The binder, an antibody Fv, covers a helical face of a bacterial coiled coil domain-containing protein. That face is rich in glutamate and aspartate, with leucines, alanines and a few amide side chains set among them.

Target sequence: MSVKEAFVRQTEEQIEEWQAQLDEFNRKLEEAEAQSKAEIENSIAQMEKTLEQALAMQEQVQKASENAWNDMSSATEKAYEQLKKGWEKALSRYE

Starting design: VH: QVQLQESGPGLVKPSETLSLTCTVSGGRVLSYFLSWIRQPPGKGLEWIGYILLKRLTKYNPSLKSRVTISVDTSKKQFSLKLSSVTAADTAVYYCARARVTRRHSAADIWGQGTMVTVSS VL: QSALTQPASVSGSPGQSITISCTGTSSDIDDGIRVSWYQQHPGKAPKFMIYDDSKRPSGVSNRFSGSKSGNTASLTISGLQAEDEADYYCSSSAPNRPQAFGGGTKLTVL

Here is the predicted structure of the unmutated complex.
Amino acid sequence: MSVKEAFVRQTEEQIEEWQAQLDEFNRKLEEAEAQSKAEIENSIAQMEKTLEQALAMQEQVQKASENAWNDMSSATEKAYEQLKKGWEKALSRYE
Amino acid sequence: QVQLQESGPGLVKPSETLSLTCTVSGGRVLSYFLSWIRQPPGKGLEWIGYILLKRLTKYNPSLKSRVTISVDTSKKQFSLKLSSVTAADTAVYYCARARVTRRHSAADIWGQGTMVTVSS
Amino acid sequence: QSALTQPASVSGSPGQSITISCTGTSSDIDDGIRVSWYQQHPGKAPKFMIYDDSKRPSGVSNRFSGSKSGNTASLTISGLQAEDEADYYCSSSAPNRPQAFGGGTKLTVL
């Protein structure tokens, strides 16, 4: 397994967990009192945006050659860390 | 409560493109697998494909070259285009929505289905 | 062309229990592949009955139970009733993977 393939697998696992957490938030929205719905909707919207960006990044990585990965990996990993921070912030806003 | 409803022409000529729309009411669209499944008369269910978050698509390999699934979140709709149809594409077409969890992505909410006949 | 094999038909009498099997190949089995079950009455859309191998959606009777062992999943219907007469489909799915359906099993209640 190449370094590129290991990155793709690791991010795939994280994306699956984020998808499950987003599903939990959708369930919470269905049960929420009216005054709580706006905060839950804001968190869901941020989660959806983060997931869309993560999937777009993963698509670009999967299409890249091993040589292209050598050139892009540092920037890609930094971008992914920013997505993780955005996700964590969306979770903490709901608390 | 969430409801799905298929719409589109019930009759399509051979070699043309089958085009269907699914309208989602009462729920969110973007964070679910939005799927198309078909059932030829008297036969079983055949998965066509899905789209997630406007970007992630998966298609049945036997149909992949002819299928496009897309979503319009502002209209709460997603669509199926199946090109170059033949009589073998005659079926009831279902749209469906699946929750995305760590363990499963099976469709839990289905539309009522719409019959599409391919005939000259 | 189904990847999942089901018997074409099963039958049982009212009040009894029946089991419908669903067998996949070893190449279709990994930790992320889960089985679900659908009930379909004639002319109707499939109804979601079991997910994640053994879990029931809200509103599904506890007469319906699912299990999985090795490459075989099973749907068991206890206390069989006339309205249980339908076609039953197993399906395997996982996030970001193609969904597969079994060929279907016609359940007859005699």

Numbering runs sequentially along each chain, without an antibody scheme, and binder residues are marked heavy or light. All the structures here are predictions, and each outcome is computed from the modelled interface rather than measured. Every design is compared with the template, the best design up to that point, which is initially the starting one.

## Aspartate at heavy 99

Is heavy R99D harmful or helpful? Very harmful, the prediction says. Heavy R99, in CDR-H3, forms salt bridges with target D23 and E30, although it also lies near the like charge of target R27. With aspartate there, no reliable bound arrangement emerges. Reversing the charge probably turns attraction to those acids into repulsion.

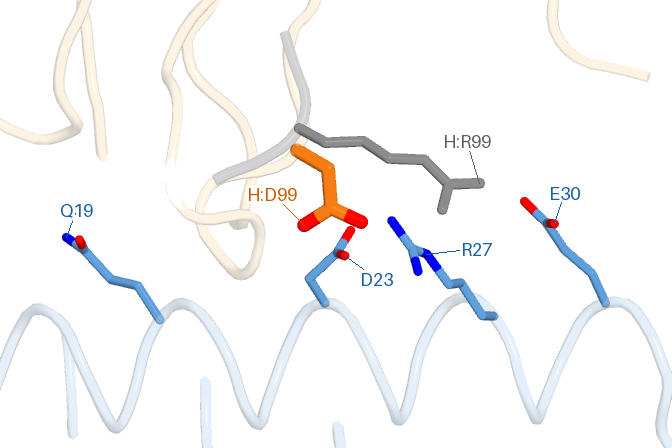
Heavy R99D laid onto the template's pose near target D23, R27 and E30, with the old side chain gray, the new one orange and target residues blue. The close-ups each come from a single predicted structure, whose polar contacts are dashed; the text follows the consensus of the predictions, so the two can differ.

## Positive charges at heavy 31 and 100

Does heavy S31K+V100R bring stronger binding than the template's? No, predicted binding weakens sharply. Heavy S31, in CDR-H1, lies against target L22 and hydrogen bonds to target N26 and E48, while heavy V100 rests on target Q19. The variant has no dependable pose. Positive charge might seem suited to an acidic face, but either long side chain may lack room.

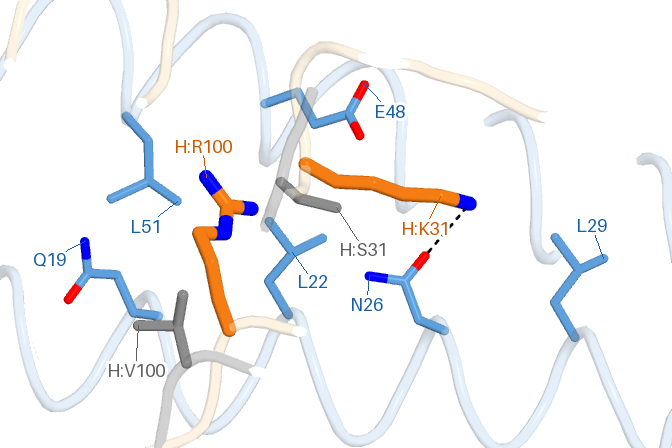
Heavy S31K+V100R with target Q19, L22, N26 and E48.

## Rings at heavy 31 and 55

Would heavy S31H+R55F be preferred over the template for engaging the target? No, the template is expected to bind far better. Heavy R55, in CDR-H2, lies along target E52 and A56 and pairs with target E59, a salt bridge phenylalanine cannot make. Histidine, meanwhile, is much bulkier than the serine it replaces. The complex becomes uncertain, and either change could be responsible.

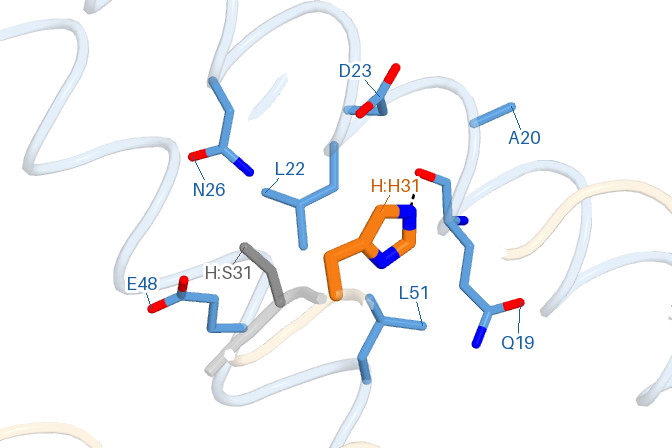
Heavy S31H with target L22, N26 and E48.

## Methionine at heavy 31

Say we engineer heavy S31M alone: gain, loss or no real change? A large predicted loss, with no convincing placement on the target. Methionine could in principle suit target L22, but it lacks the hydroxyl that can bond to target N26 and E48. Lysine, histidine and methionine are all larger than serine, which suggests a tight, polar site, though only methionine is tested by itself.

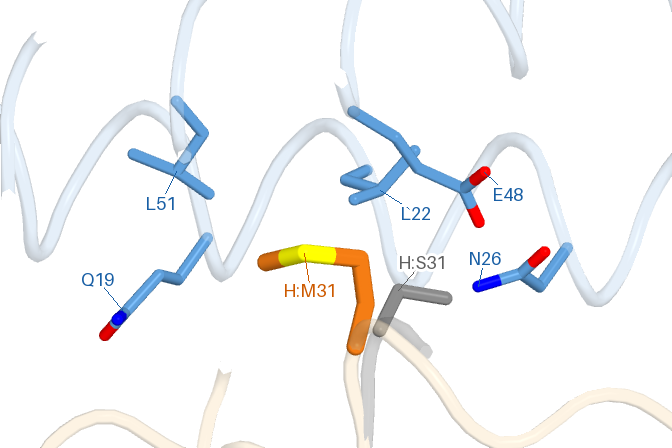
Heavy S31M with target L22, N26 and E48.

## Changes in CDR-L3

Could light P95G+Q99V give the binder a tighter hold? Yes, the modelled hold is tighter. Neither position touches the target steadily, before or after. Elsewhere, heavy L52 now meets target Q19, and heavy R55 gains a salt bridge with target E52. Replacing rigid proline with flexible glycine may let neighboring loops settle differently, but its effect cannot be separated from the valine's. Both changes enter the template.

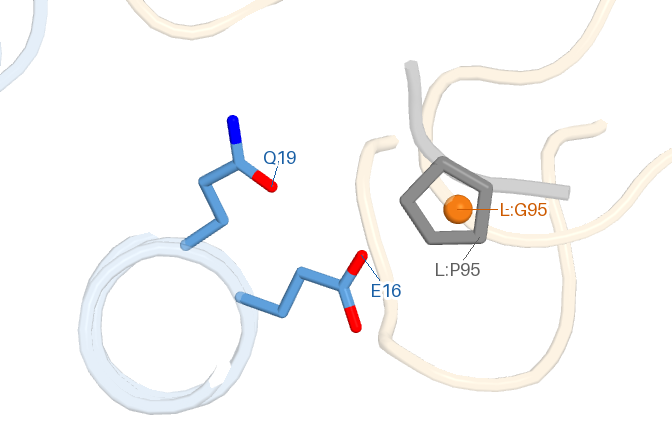
Light P95G with target E16 and Q19.

## Heavy 53 and 99

Is heavy L53S+R99H helpful or harmful? Severely harmful, as computed. Heavy L53 nestles against target E48, L51 and L55, and heavy R99 bridges to target D23 and E30. The variant finds no trustworthy pose. Serine offers little nonpolar surface to the leucines, and histidine is shorter than arginine and mostly uncharged, so both are plausible causes.

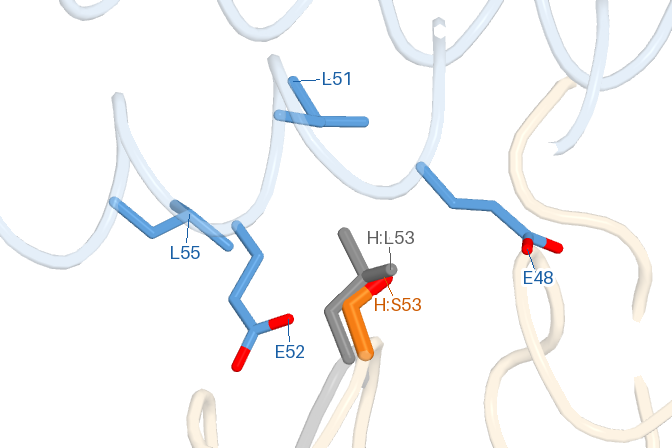
Heavy L53S laid onto the template's pose, with target E48, L51 and L55.

## Tyrosine at heavy 56

Does heavy L56Y strengthen binding? No, it is predicted to weaken it. The leucine only grazes target Q19 and L55, whereas tyrosine leans on target L55 and hydrogen bonds to the backbone of target L55 and A56. But heavy L52 leaves target Q19, heavy L53 leaves target L55, and heavy K54 loses its salt bridge with target E52. The local gain seems to come at the expense of the rest of CDR-H2.

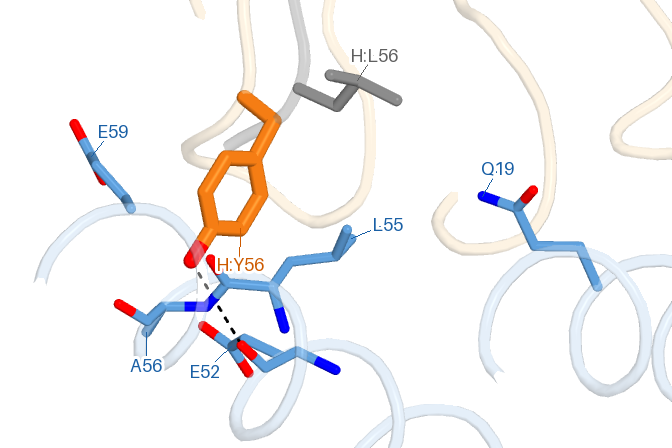
Heavy L56Y with target Q19, L55 and A56.

## Threonine at heavy 52

Would heavy L52T engage the target better than the template does? No, the prediction favors the template by a wide margin. Heavy L52 sits against target Q19, and with threonine the binder can no longer be placed with confidence. A shorter, more polar side chain may leave the space between target Q19 and L55 underfilled.

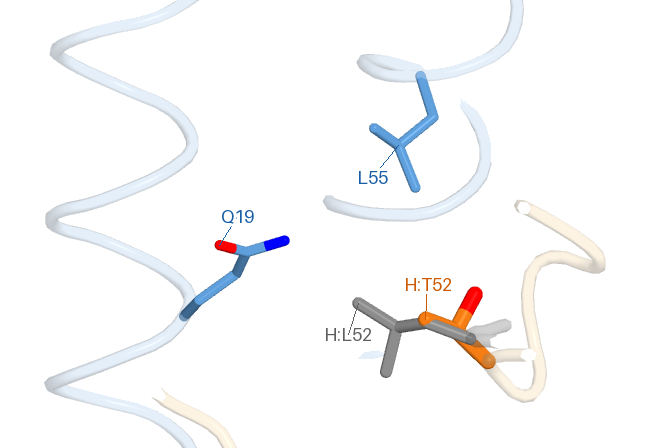
Heavy L52T laid onto the template's pose, with target Q19 and L55.

## Serine at heavy 101

Say we make heavy T101S, in CDR-H3: does binding gain or lose? It gains, in the model. Threonine merely brushes target A20 and D23, while serine settles against target D23 and hydrogen bonds to it, perhaps because dropping the methyl lets it approach.

Other contacts shift as well. Heavy L53 reaches target E52 and heavy V100 reaches target L22, while heavy L52 parts from target Q19, heavy L53 from target L55, and heavy K54 from its salt bridge with target E52. The serine is carried forward.

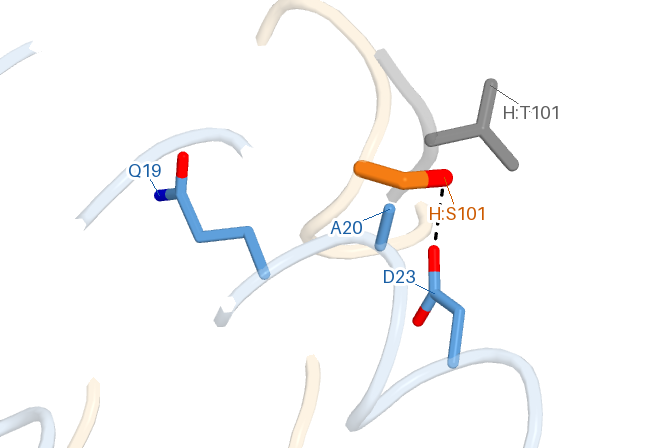
Heavy T101S with target A20 and D23.

## Heavy 56 and 99

Could heavy L56P+R99N tighten the hold? No, the expected hold is far looser, and the pose is unresolved. In this template heavy L56 lies on target L55, and heavy R99 lies on target D23 without steady salt bridges. Proline may distort CDR-H2, while asparagine gives up arginine's reach and charge. We cannot tell which matters more.

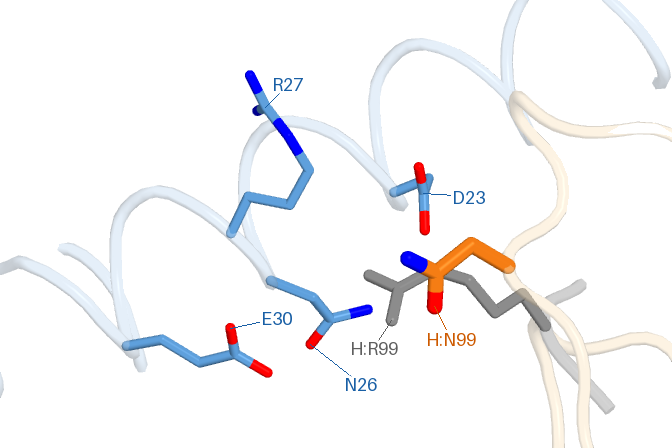
Heavy R99N with target D23, R27 and E30.

## Heavy 56 on the current template

Is heavy L56Y harmful or helpful now that heavy S101 is present? Harmful, going by the prediction. Leucine rests on target L55, but tyrosine hardly reaches it, and heavy V100 loses touch with target L22. In both backgrounds the ring costs contacts elsewhere, suggesting that it is awkward to accommodate here.

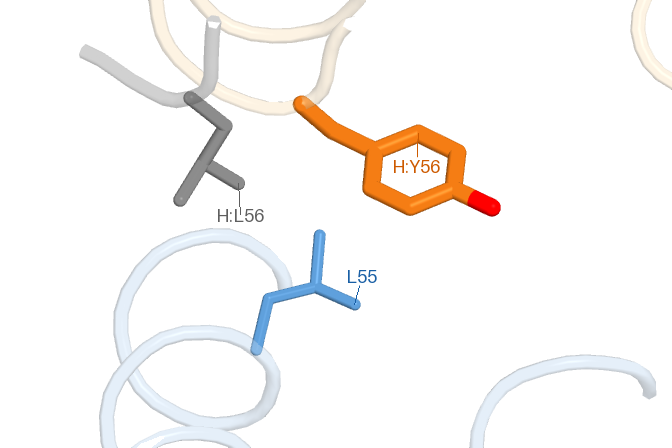
Heavy L56Y with target L55.

## Asparagine at heavy 101

Does heavy S101N bring about stronger binding? No, computed binding is weaker. Asparagine lies against target D23 and hydrogen bonds to it just as serine does, so the contacts do not explain the difference. Serine does better than both threonine and asparagine, which hints that small size matters.

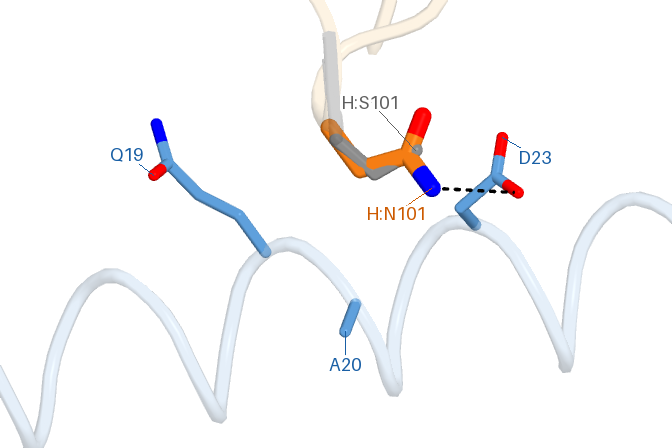
Heavy S101N with target A20 and D23.

## Tyrosine at heavy 52

Would heavy L52Y be preferred over the template? Yes, it is predicted to bind far better. The leucine by now only skims target L55, whereas tyrosine packs against target Q19, L51 and L55, and heavy R55 also comes to rest on target L55. This happens even as heavy V100 leaves target L22 and heavy S101 loses its hydrogen bond to target D23.

The broad ring probably fills space that leucine fills only partly and threonine less still. Tyrosine joins the template.

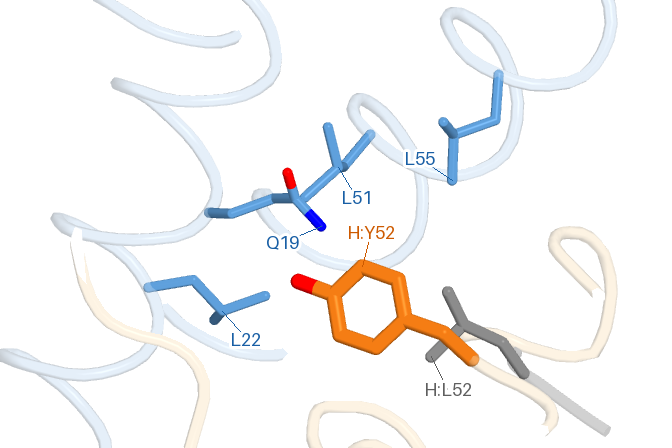
Heavy L52Y with target Q19, L51 and L55.

## Heavy 100 and 102

Say we introduce heavy V100N+R102Y: gain, loss or neither? A loss, by the computation. Asparagine keeps valine's contact with target Q19. Heavy R102, however, has a salt bridge with target E17, and tyrosine makes only glancing contact with target A20. The missing charge pair is the likelier cause, although the changes are not tested separately.

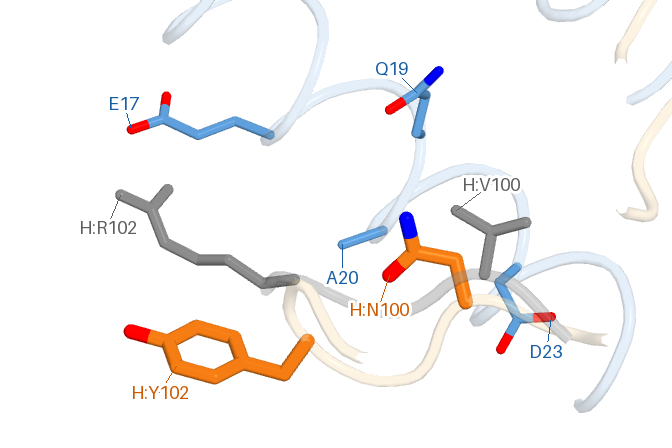
Heavy V100N+R102Y with target E17, Q19 and A20.

## Valine at heavy 54

Could heavy K54V give a firmer hold? No, a looser one is predicted. Lysine scarcely touches target E52, and valine makes no lasting contact. Yet heavy R55 loses its packing on target L55 and its salt bridge with target E59, and heavy S31 no longer packs against target E48. The lysine may contribute through its charge near the acids, or by supporting the loop's shape.

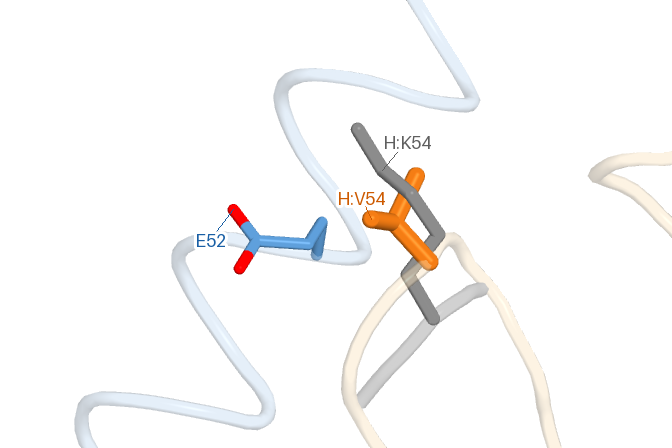
Heavy K54V with target E52.

## Heavy 100 and light 96

Is heavy V100I with light N96L harmful or helpful? Harmful, according to the model. Isoleucine sits on target Q19 as valine does. Light N96 hydrogen bonds to that same glutamine, which leucine cannot do with its side chain and now barely meets. Heavy R99 also loses its packing on target D23. The lost hydrogen bond is a reasonable suspect, but the isoleucine may share the blame.

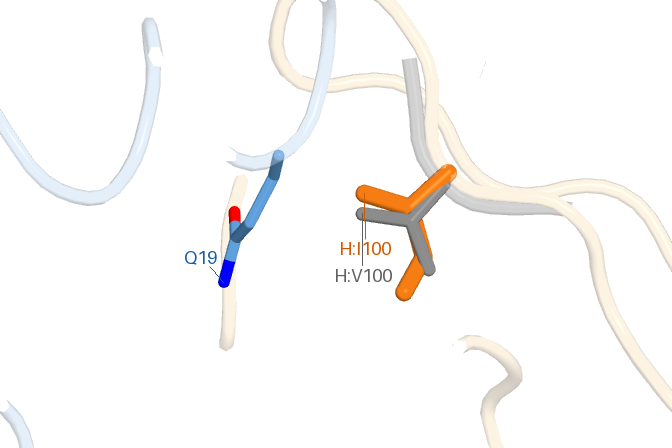
Heavy V100I with target Q19.

## Heavy 55 and light 33

Does heavy R55T with light I33S improve on the template? No, modelled binding weakens. Arginine stretches over target L55 and A56 to pair with target E59, while the short, neutral threonine just brushes target E52. Heavy S31 also loses packing against target E48. Light 33 has no steady target contact in either form, which points toward the arginine, though an indirect light chain effect remains possible.

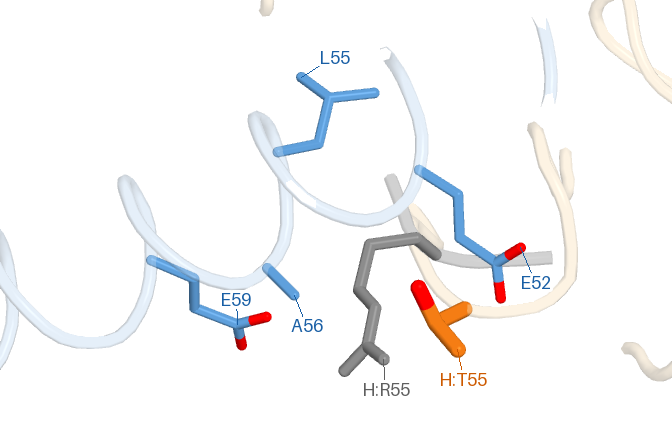
Heavy R55T with target E52, L55, A56 and E59.

## Heavy 53 and 102

Would heavy L53P+R102F be the better choice for engaging the target? No, the template is far ahead in the prediction, and the variant has no well-defined pose. Heavy L53 contacts target E48, L51, E52 and L55, and heavy R102 pairs with target E17. Proline shrinks that nonpolar surface and constrains the backbone, while phenylalanine removes the charge. Either or both could account for the result.

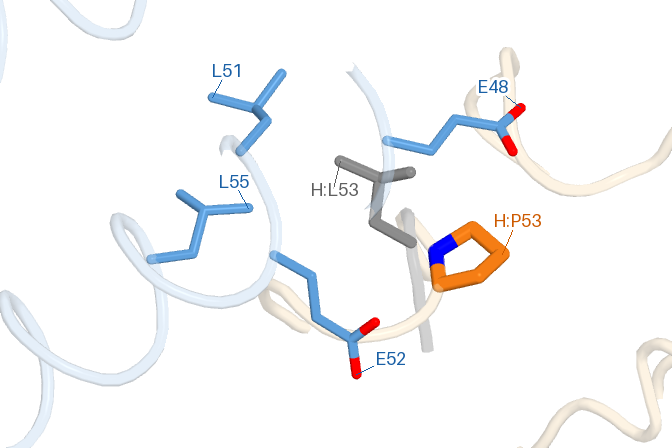
Heavy L53P laid onto the template's pose, with target E48, L51, E52 and L55.

## What the target wants from a binder

The best design overall carries heavy L52Y+T101S and light P95G+Q99V. It is predicted to bind far better than the starting design, with a confidently modelled interface, though whether it really binds is unknown.

Final design: VH: QVQLQESGPGLVKPSETLSLTCTVSGGRVLSYFLSWIRQPPGKGLEWIGYIYLKRLTKYNPSLKSRVTISVDTSKKQFSLKLSSVTAADTAVYYCARARVSRRHSAADIWGQGTMVTVSS VL: QSALTQPASVSGSPGQSITISCTGTSSDIDDGIRVSWYQQHPGKAPKFMIYDDSKRPSGVSNRFSGSKSGNTASLTISGLQAEDEADYYCSSSAGNRPVAFGGGTKLTVL

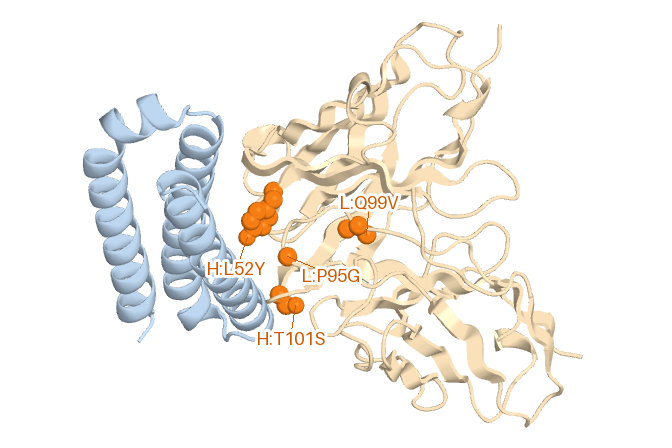
The whole final complex, with the target pale blue, the binder pale orange and the side chains that differ from the start as orange spheres.

The predictions favor nonpolar cover for target L51 and L55, supplied by an aromatic ring at heavy 52 that also reaches target Q19, with leucines at heavy 53 and 56. Around this patch they favor long, positive side chains facing the acids: heavy R99 toward target D23 and E30, heavy R55 toward target E59, and heavy R102 toward target E17. Heavy K54 is worth keeping despite its faint contact. Heavy R28 pairs with target E48 and heavy Y32 rests on target N26, but neither is varied.

Small polar residues suit the close approaches, with serine at heavy 31 for target N26 and E48, and serine at heavy 101 beside target D23. Light N96 offers target Q19 a hydrogen bond, with heavy V100 alongside, and the light G95 and V99 pair appears to help indirectly.

The predictions argue against bulk at heavy 31, a negative charge at heavy 99, threonine at heavy 52 and tyrosine at heavy 56. They also discourage stripping away heavy L53 or the arginines at heavy 55 and 102, although that evidence comes only from paired changes. Above all, they favor changes that improve the fit of the whole interface, since a new hydrogen bond can accompany a worse design and a lost one a much better design.